# Design review: a minibinder against an archaeal molybdopterin oxidoreductase

The starting design is a 66-residue helical minibinder that rests its first two helices against a molybdopterin oxidoreductase from Archaea, or possibly one domain of it.

Target sequence: MKNEIICISCPLGCYLTVNHNQNKLKNVIGNRCSLGLNYAKKEILNPERTLTTTVKVSNGNLPLVSVKTSQPIPKNKIFSAMKLLAKIKIDAPVEIGEKIIQNIFDTNANVIATKNIIKMKK

Starting design: SDEEEEKEMQEFLFGQFVEMIEEAKEQYSKEEVMAFAEEFIAQNPGFLSKKAQRKMRRKARRMLRS

Backbone model:
């Protein structure tokens, strides 16, 4: 099988041609450095991403808080995680490092706040 | 494909963005809502192309004119 991908490991944005058989990598063409090769291996064999997004906040100085996964999660769970988080609304205050979801989709990753949100006075 | 999934994710994020603007404009000033729009764009994953980001900013500005 053959996939064409753009490496995002550095600013060069190399076009990679990756030849593989299911989960076995045959070769990679187009990488200019070892980072491109490692990127191709991860993309084909076990693609993972850190999810960074926002969660709704009620009664805060901002109506949203930035969040991230505590470690990379499988790429095929990113969209499901975004959909789940879009349904959640938490009350201010929010503290940096606060766990919004523990062990999302059995990935061993938590979703944690990356910003403090203070409660808005009425 | 990866391209189709990325497009679906961008469309989903755009919908969430519009919903956030609609809700925020009831509680916050136009200036604050525009700042929230920029925060949303800055803090979501790298699924937002520069074109998508420009579209979102234009949409927010239009929504705040009414």

On binder helix 1, E8, M9, F12, L13 and Q16 cover a helical patch formed by target F79, M82, K83 and A86. On helix 2, F36, E39 and F40 lie along target L62, P63 and L64. Salt bridges join E19 to target K56 and E39 to target K115.

All structures and binding changes here are computed, not measured in the lab. Each mutant is built on the best design so far, the baseline, and compared with it. Residues are the binder's unless marked as the target's.

## 1. E23D/E39K

E23 grazes target K89, while E39 lies against target L64 and pairs with target K115. If the binder takes on E23D/E39K, its engagement will likely be impaired. The mutant cannot be placed reliably. Lysine facing target K115 plausibly turns attraction into repulsion, though E23D may contribute.

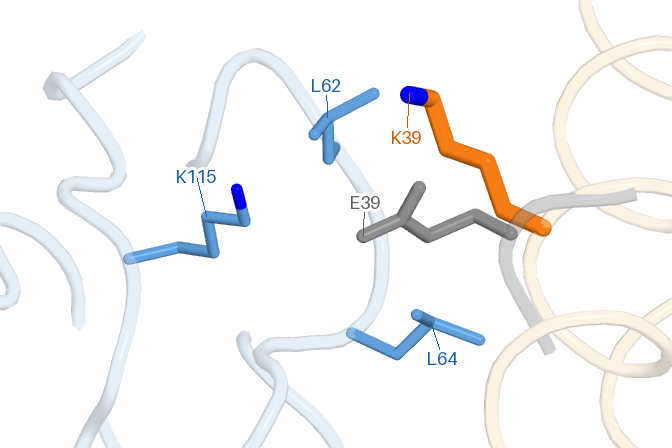
E39K near target L62, L64 and K115, with the old side chain gray, the new one orange and target residues blue. Dashes in these pictures mark polar contacts in a single prediction; some don't hold up in repeat predictions, and the text doesn't count them.

## 2. E19K/Y28H

E19 pairs with target K56; Y28, in a loop, hydrogen-bonds to the target G60 backbone and touches target P63 and M120. Put simply, E19K/Y28H is predicted to make the binder stick less tightly. Neither new residue keeps a steady contact, so either loss could be responsible.

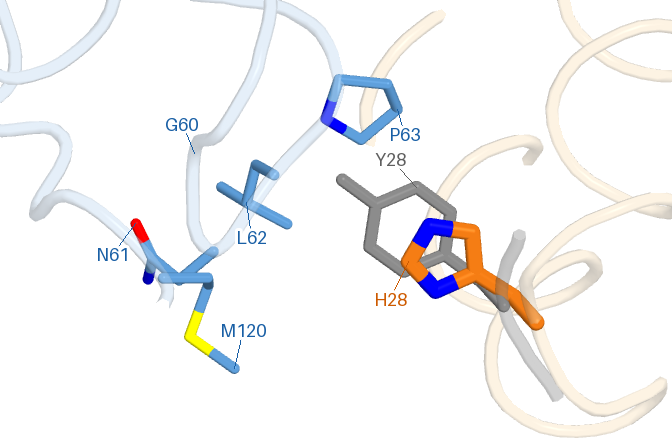
Y28H beside target G60, N61, L62, P63 and M120.

## 3. M20L/A24S

In helix 1, M20 rests on target L64 and A24 brushes target P63. Checked in silico, M20L/A24S looks like an upgrade and becomes the baseline. L20 settles on target P63, which Y28 leaves, while S24 still only brushes it. Branched leucine may fit this nonpolar surface better, but neither mutation is tested alone.

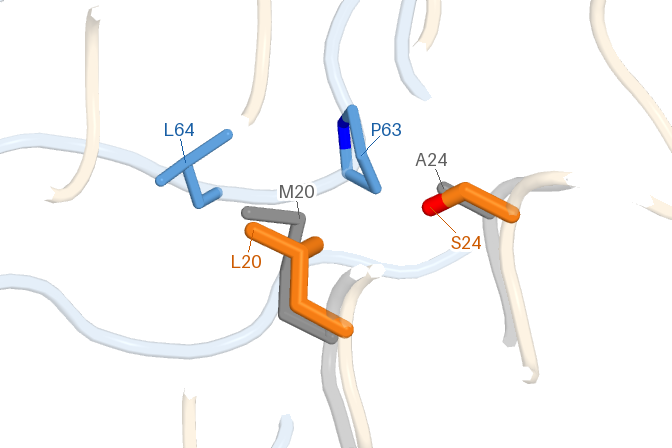
M20L/A24S with target P63 and L64.

## 4. E5L/M9V

E5 skims target F79, and M9 contacts target F79 and M82. The mutant's predicted grip is looser than the baseline's. L5 gains packing on target F79 and V9 keeps both partners, while F36 replaces F40 against target L64. These contacts do not clearly explain the decline; valine's poor helix propensity is one possibility.

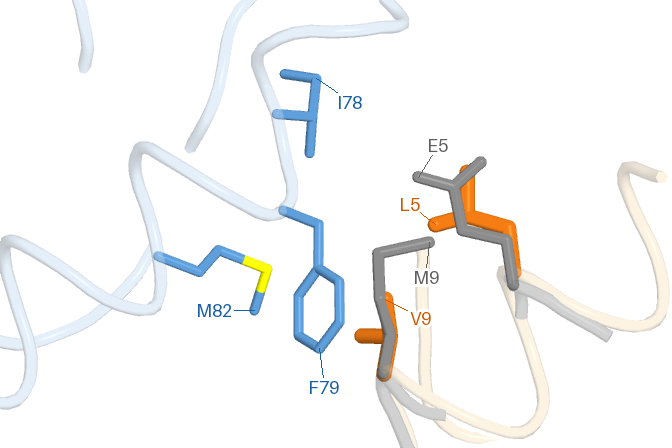
E5L/M9V with target I78, F79 and M82.

## 5. E8R/F12A

E8 leans on target F79, while F12 nestles among target F79, M82, K83 and A86. Here, modelled binding is greatly diminished. No dependable bound arrangement emerges. Removing the aromatic ring probably empties the middle of the patch, although the charge reversal at position 8 may also matter.

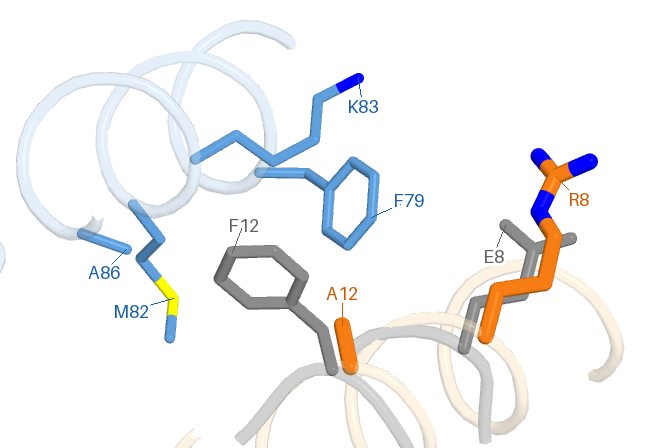
E8R/F12A with target F79, M82, K83 and A86.

## 6. E19K/Y28W

E19 bridges to target K56, and Y28 retains its hydrogen bond to target G60. With E19K/Y28W, engagement will likely be severely impaired. The binder's placement becomes uncertain. E19K again puts like charges together; the steeper fall than in mutant 2 could reflect tryptophan's bulk or the different baseline.

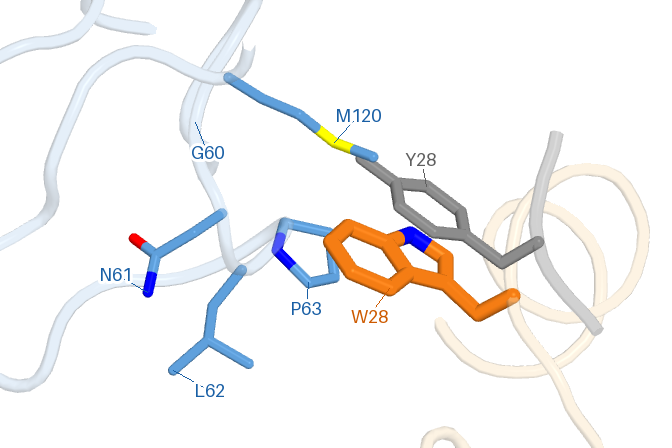
Y28W beside target G60, N61, L62, P63 and M120.

## 7. M9S/F12D

M9 and F12 share target F79 and M82, with F12 also reaching target K83 and A86. In short, this mutant is expected to stick far less tightly. Its contacts cannot be assigned with confidence. Short polar side chains presumably cover this greasy patch poorly, and burying aspartate's charge is costly.

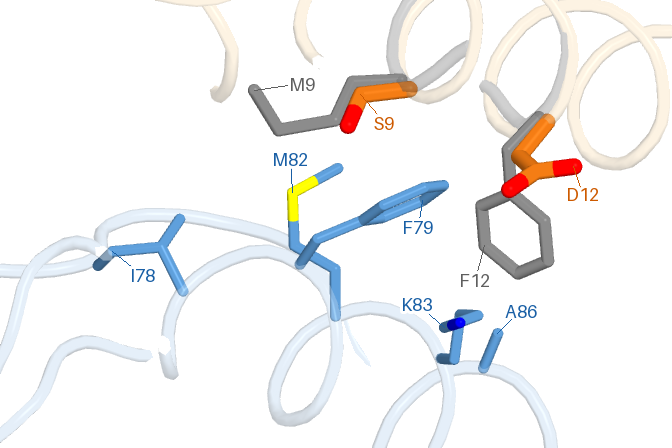
M9S/F12D laid onto the earlier design's pose, with target I78, F79, M82, K83 and A86.

## 8. F12D/Q16I

F12 spans the target's helical patch, and Q16, a turn along, meets target A86. In silico, F12D/Q16I looks like a major downgrade. No convincing complex forms. F12D, shared with mutant 7, is the likeliest cause, and isoleucine nearby does not compensate.

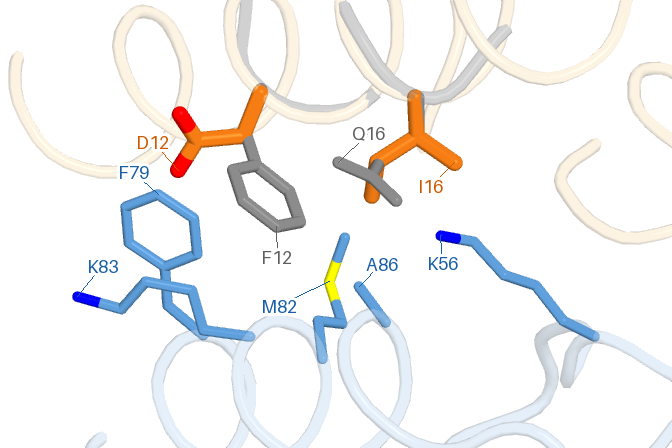
F12D/Q16I laid onto the earlier design's pose, with target K56, F79, M82, K83 and A86.

## 9. Q16N/E19L

Q16 sits against target A86, and E19 pairs with target K56. The computed grip is far looser than before. The shorter N16 hardly reaches target A86, and L19 finds no lasting partner; L20 gains contact with target L64 as F40 loses it. Losing the salt bridge may hurt even without a charge reversal, though Q16N could share the blame.

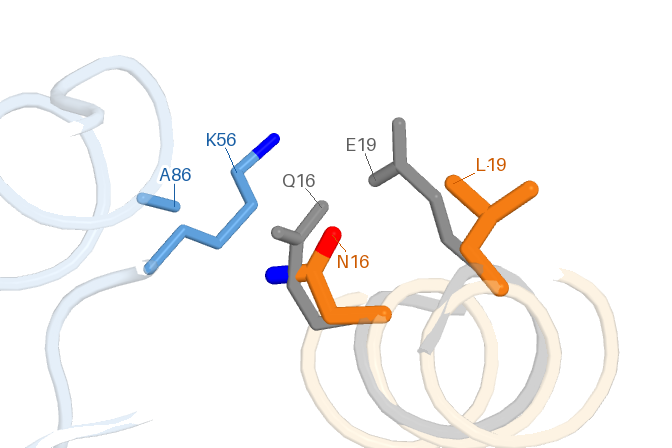
Q16N/E19L with target K56 and A86.

## 10. Q16D/Y28N

Q16 contacts target A86, while Y28 bonds to the target G60 backbone. With this pair, predicted binding is sharply diminished. The docking is too uncertain to interpret. Both replacements are shorter and may fall short of their partners, and aspartate also suits helices poorly.

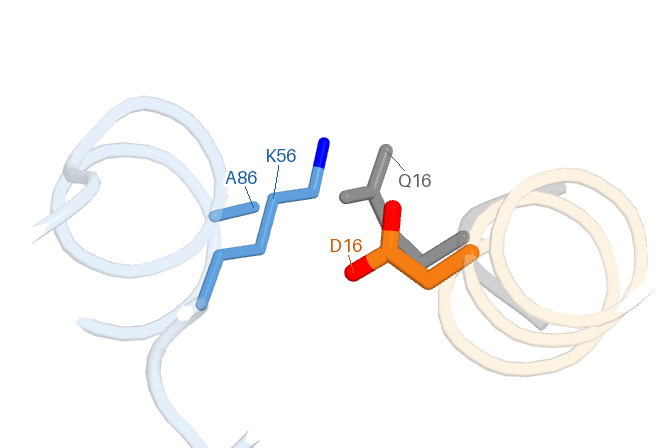
Q16D with target K56 and A86.

## 11. E8A/Q43A

E8 rests on target F79. Q43, in helix 2, touches target T54 and S66 and shares a backbone hydrogen bond with target T53. If the binder adopts E8A/Q43A, engagement will likely be enhanced, and this becomes the baseline.

A8 still meets target F79, and A43 keeps the backbone bond and target S66. E39 adds packing on target K115, while L20 eases off target P63 and Y28 loses its hydrogen bond. Alanine may stabilize the helices and spare the burial of polar groups, but the two effects are not separated.

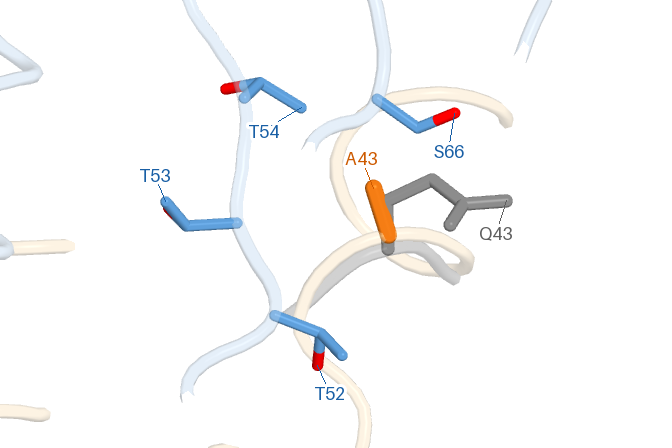
Q43A with target T52, T53, T54 and S66.

## 12. L20I/Y28L

L20 now only grazes target P63 and L64, and Y28 has no consistent partner. Put simply, the mutant is predicted to stick much less tightly. Yet both new residues contact target P63, I20 reaches target K56, and P45 meets target T52. F36 shifts from target L62 to target L64, which E39 leaves. The added contacts may come at the cost of how helix 2 sits.

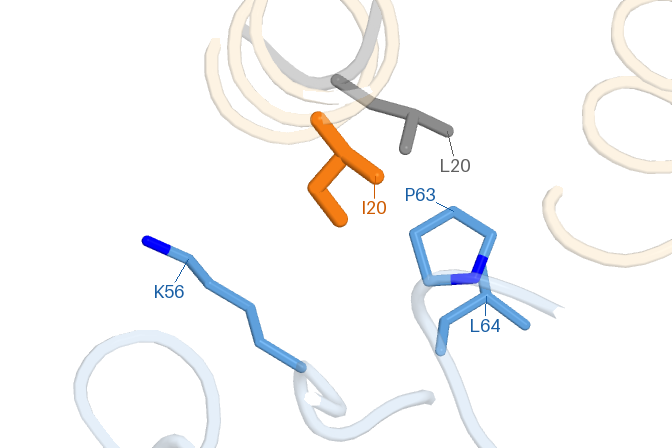
L20I with target K56, P63 and L64.

## 13. N44T/K55R

Loop residue N44 touches and hydrogen-bonds to target T53; K55, in helix 3, has no steady target contact. Checked computationally, N44T/K55R looks like an upgrade and is carried forward. T44 merely skims target T52 and T53, R55 finds no stable partner, and E39 loses its packing on target K115 while keeping the salt bridge. The contacts do not explain the gain.

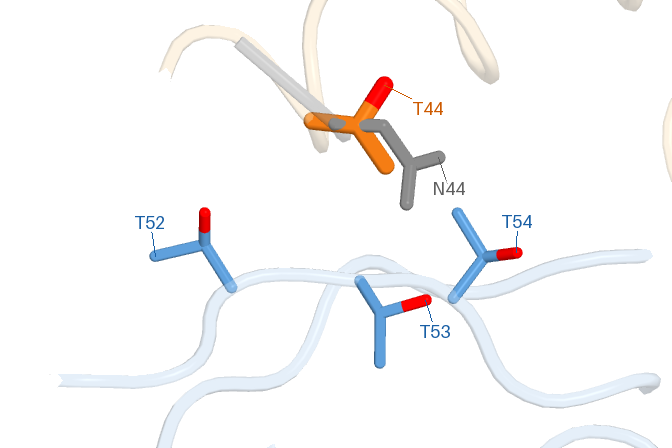
N44T with target T52, T53 and T54.

## 14. F12R/E23K

F12 occupies the target's helical patch, and E23 lightly touches target K56. This mutant's modelled grip is far looser than the baseline's. It has no trustworthy binding position. Arginine probably brings charge onto a nonpolar surface beside target K83, and K23 may repel target K56.

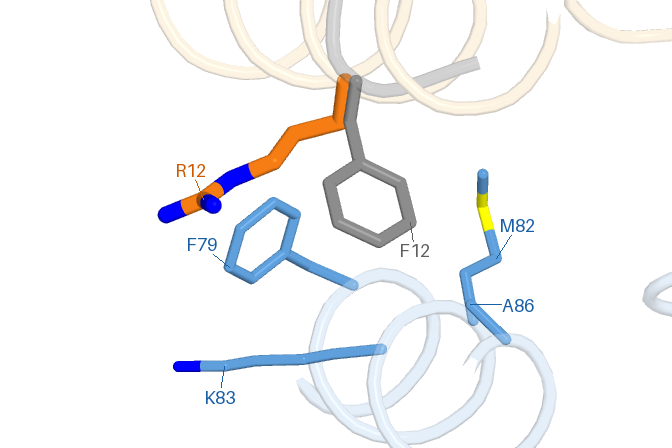
F12R with target F79, M82, K83 and A86.

## 15. A8T/F47Y

A8 meets target F79, while loop residue F47 lies against target L51, I78 and M82. Here, binding is predicted to be diminished. T8 keeps its partner, but Y47 loses target L51. The added hydroxyl may suit this hydrophobic site poorly, or threonine may weaken helix 1.

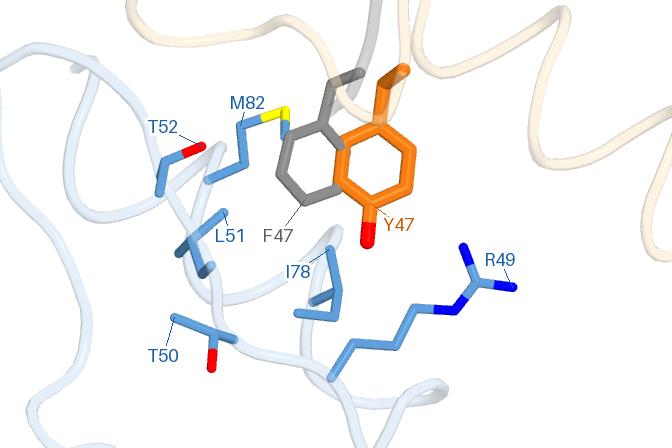
F47Y with target R49, T50, L51, T52, I78 and M82.

## 16. A8V/F47I

Again A8 starts on target F79, and F47 on target L51, I78 and M82. With A8V/F47I, engagement will likely be impaired. V8 holds its contact and E39 regains packing on target K115, but I47 keeps only target M82. Isoleucine probably lacks the ring's reach, and valine may also disfavor the helix.

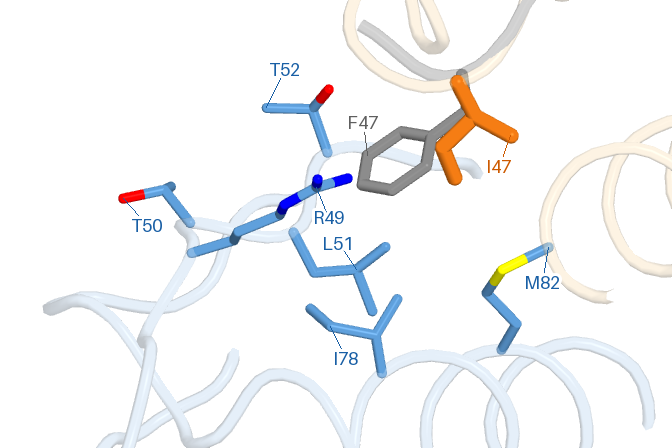
F47I with target R49, T50, L51, T52, I78 and M82.

## The resulting design

The best design is mutant 13, which carries E8A/M20L/A24S/Q43A/N44T/K55R and is predicted to bind far better than the start. Its interface is modelled confidently and includes a salt bridge from D2 to target K75.

Final sequence: SDEEEEKAMQEFLFGQFVELIEESKEQYSKEEVMAFAEEFIAATPGFLSKKAQRRMRRKARRMLRS

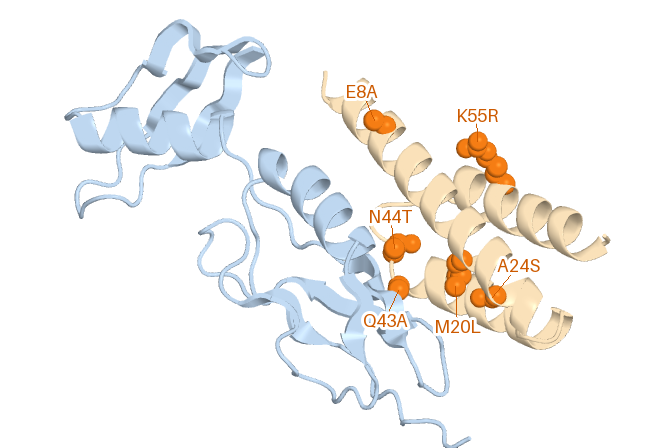
The final complex, with the target pale blue, the binder pale orange and side chains that differ from the start as orange spheres.

## What this target wants

The predictions favor hydrophobic coverage of two surfaces. F12, supported by M9, L13 and F47, covers the helix around target F79 and M82. F36 and F40, neither mutated here, cover target L62 through L64. Around them, the predictions favor keeping glutamine at 16 and glutamates at 19 and 39, opposite target K56 and K115.

Because mutations come in pairs, preferences at single positions remain inferences. The favored pairs are alanines at 8 and 43, leucine at 20 with serine at 24, and threonine at 44 with arginine at 55. The predictions argue against small or charged residues at 12, shorter side chains at 9 and 16, lysines facing target lysines, and tyrosine or isoleucine at 47 alongside a β-branched residue at 8. Every mutant that replaces Y28 also fares worse, even one that adds hydrophobic contacts, so extra packing alone is no sign of better predicted binding.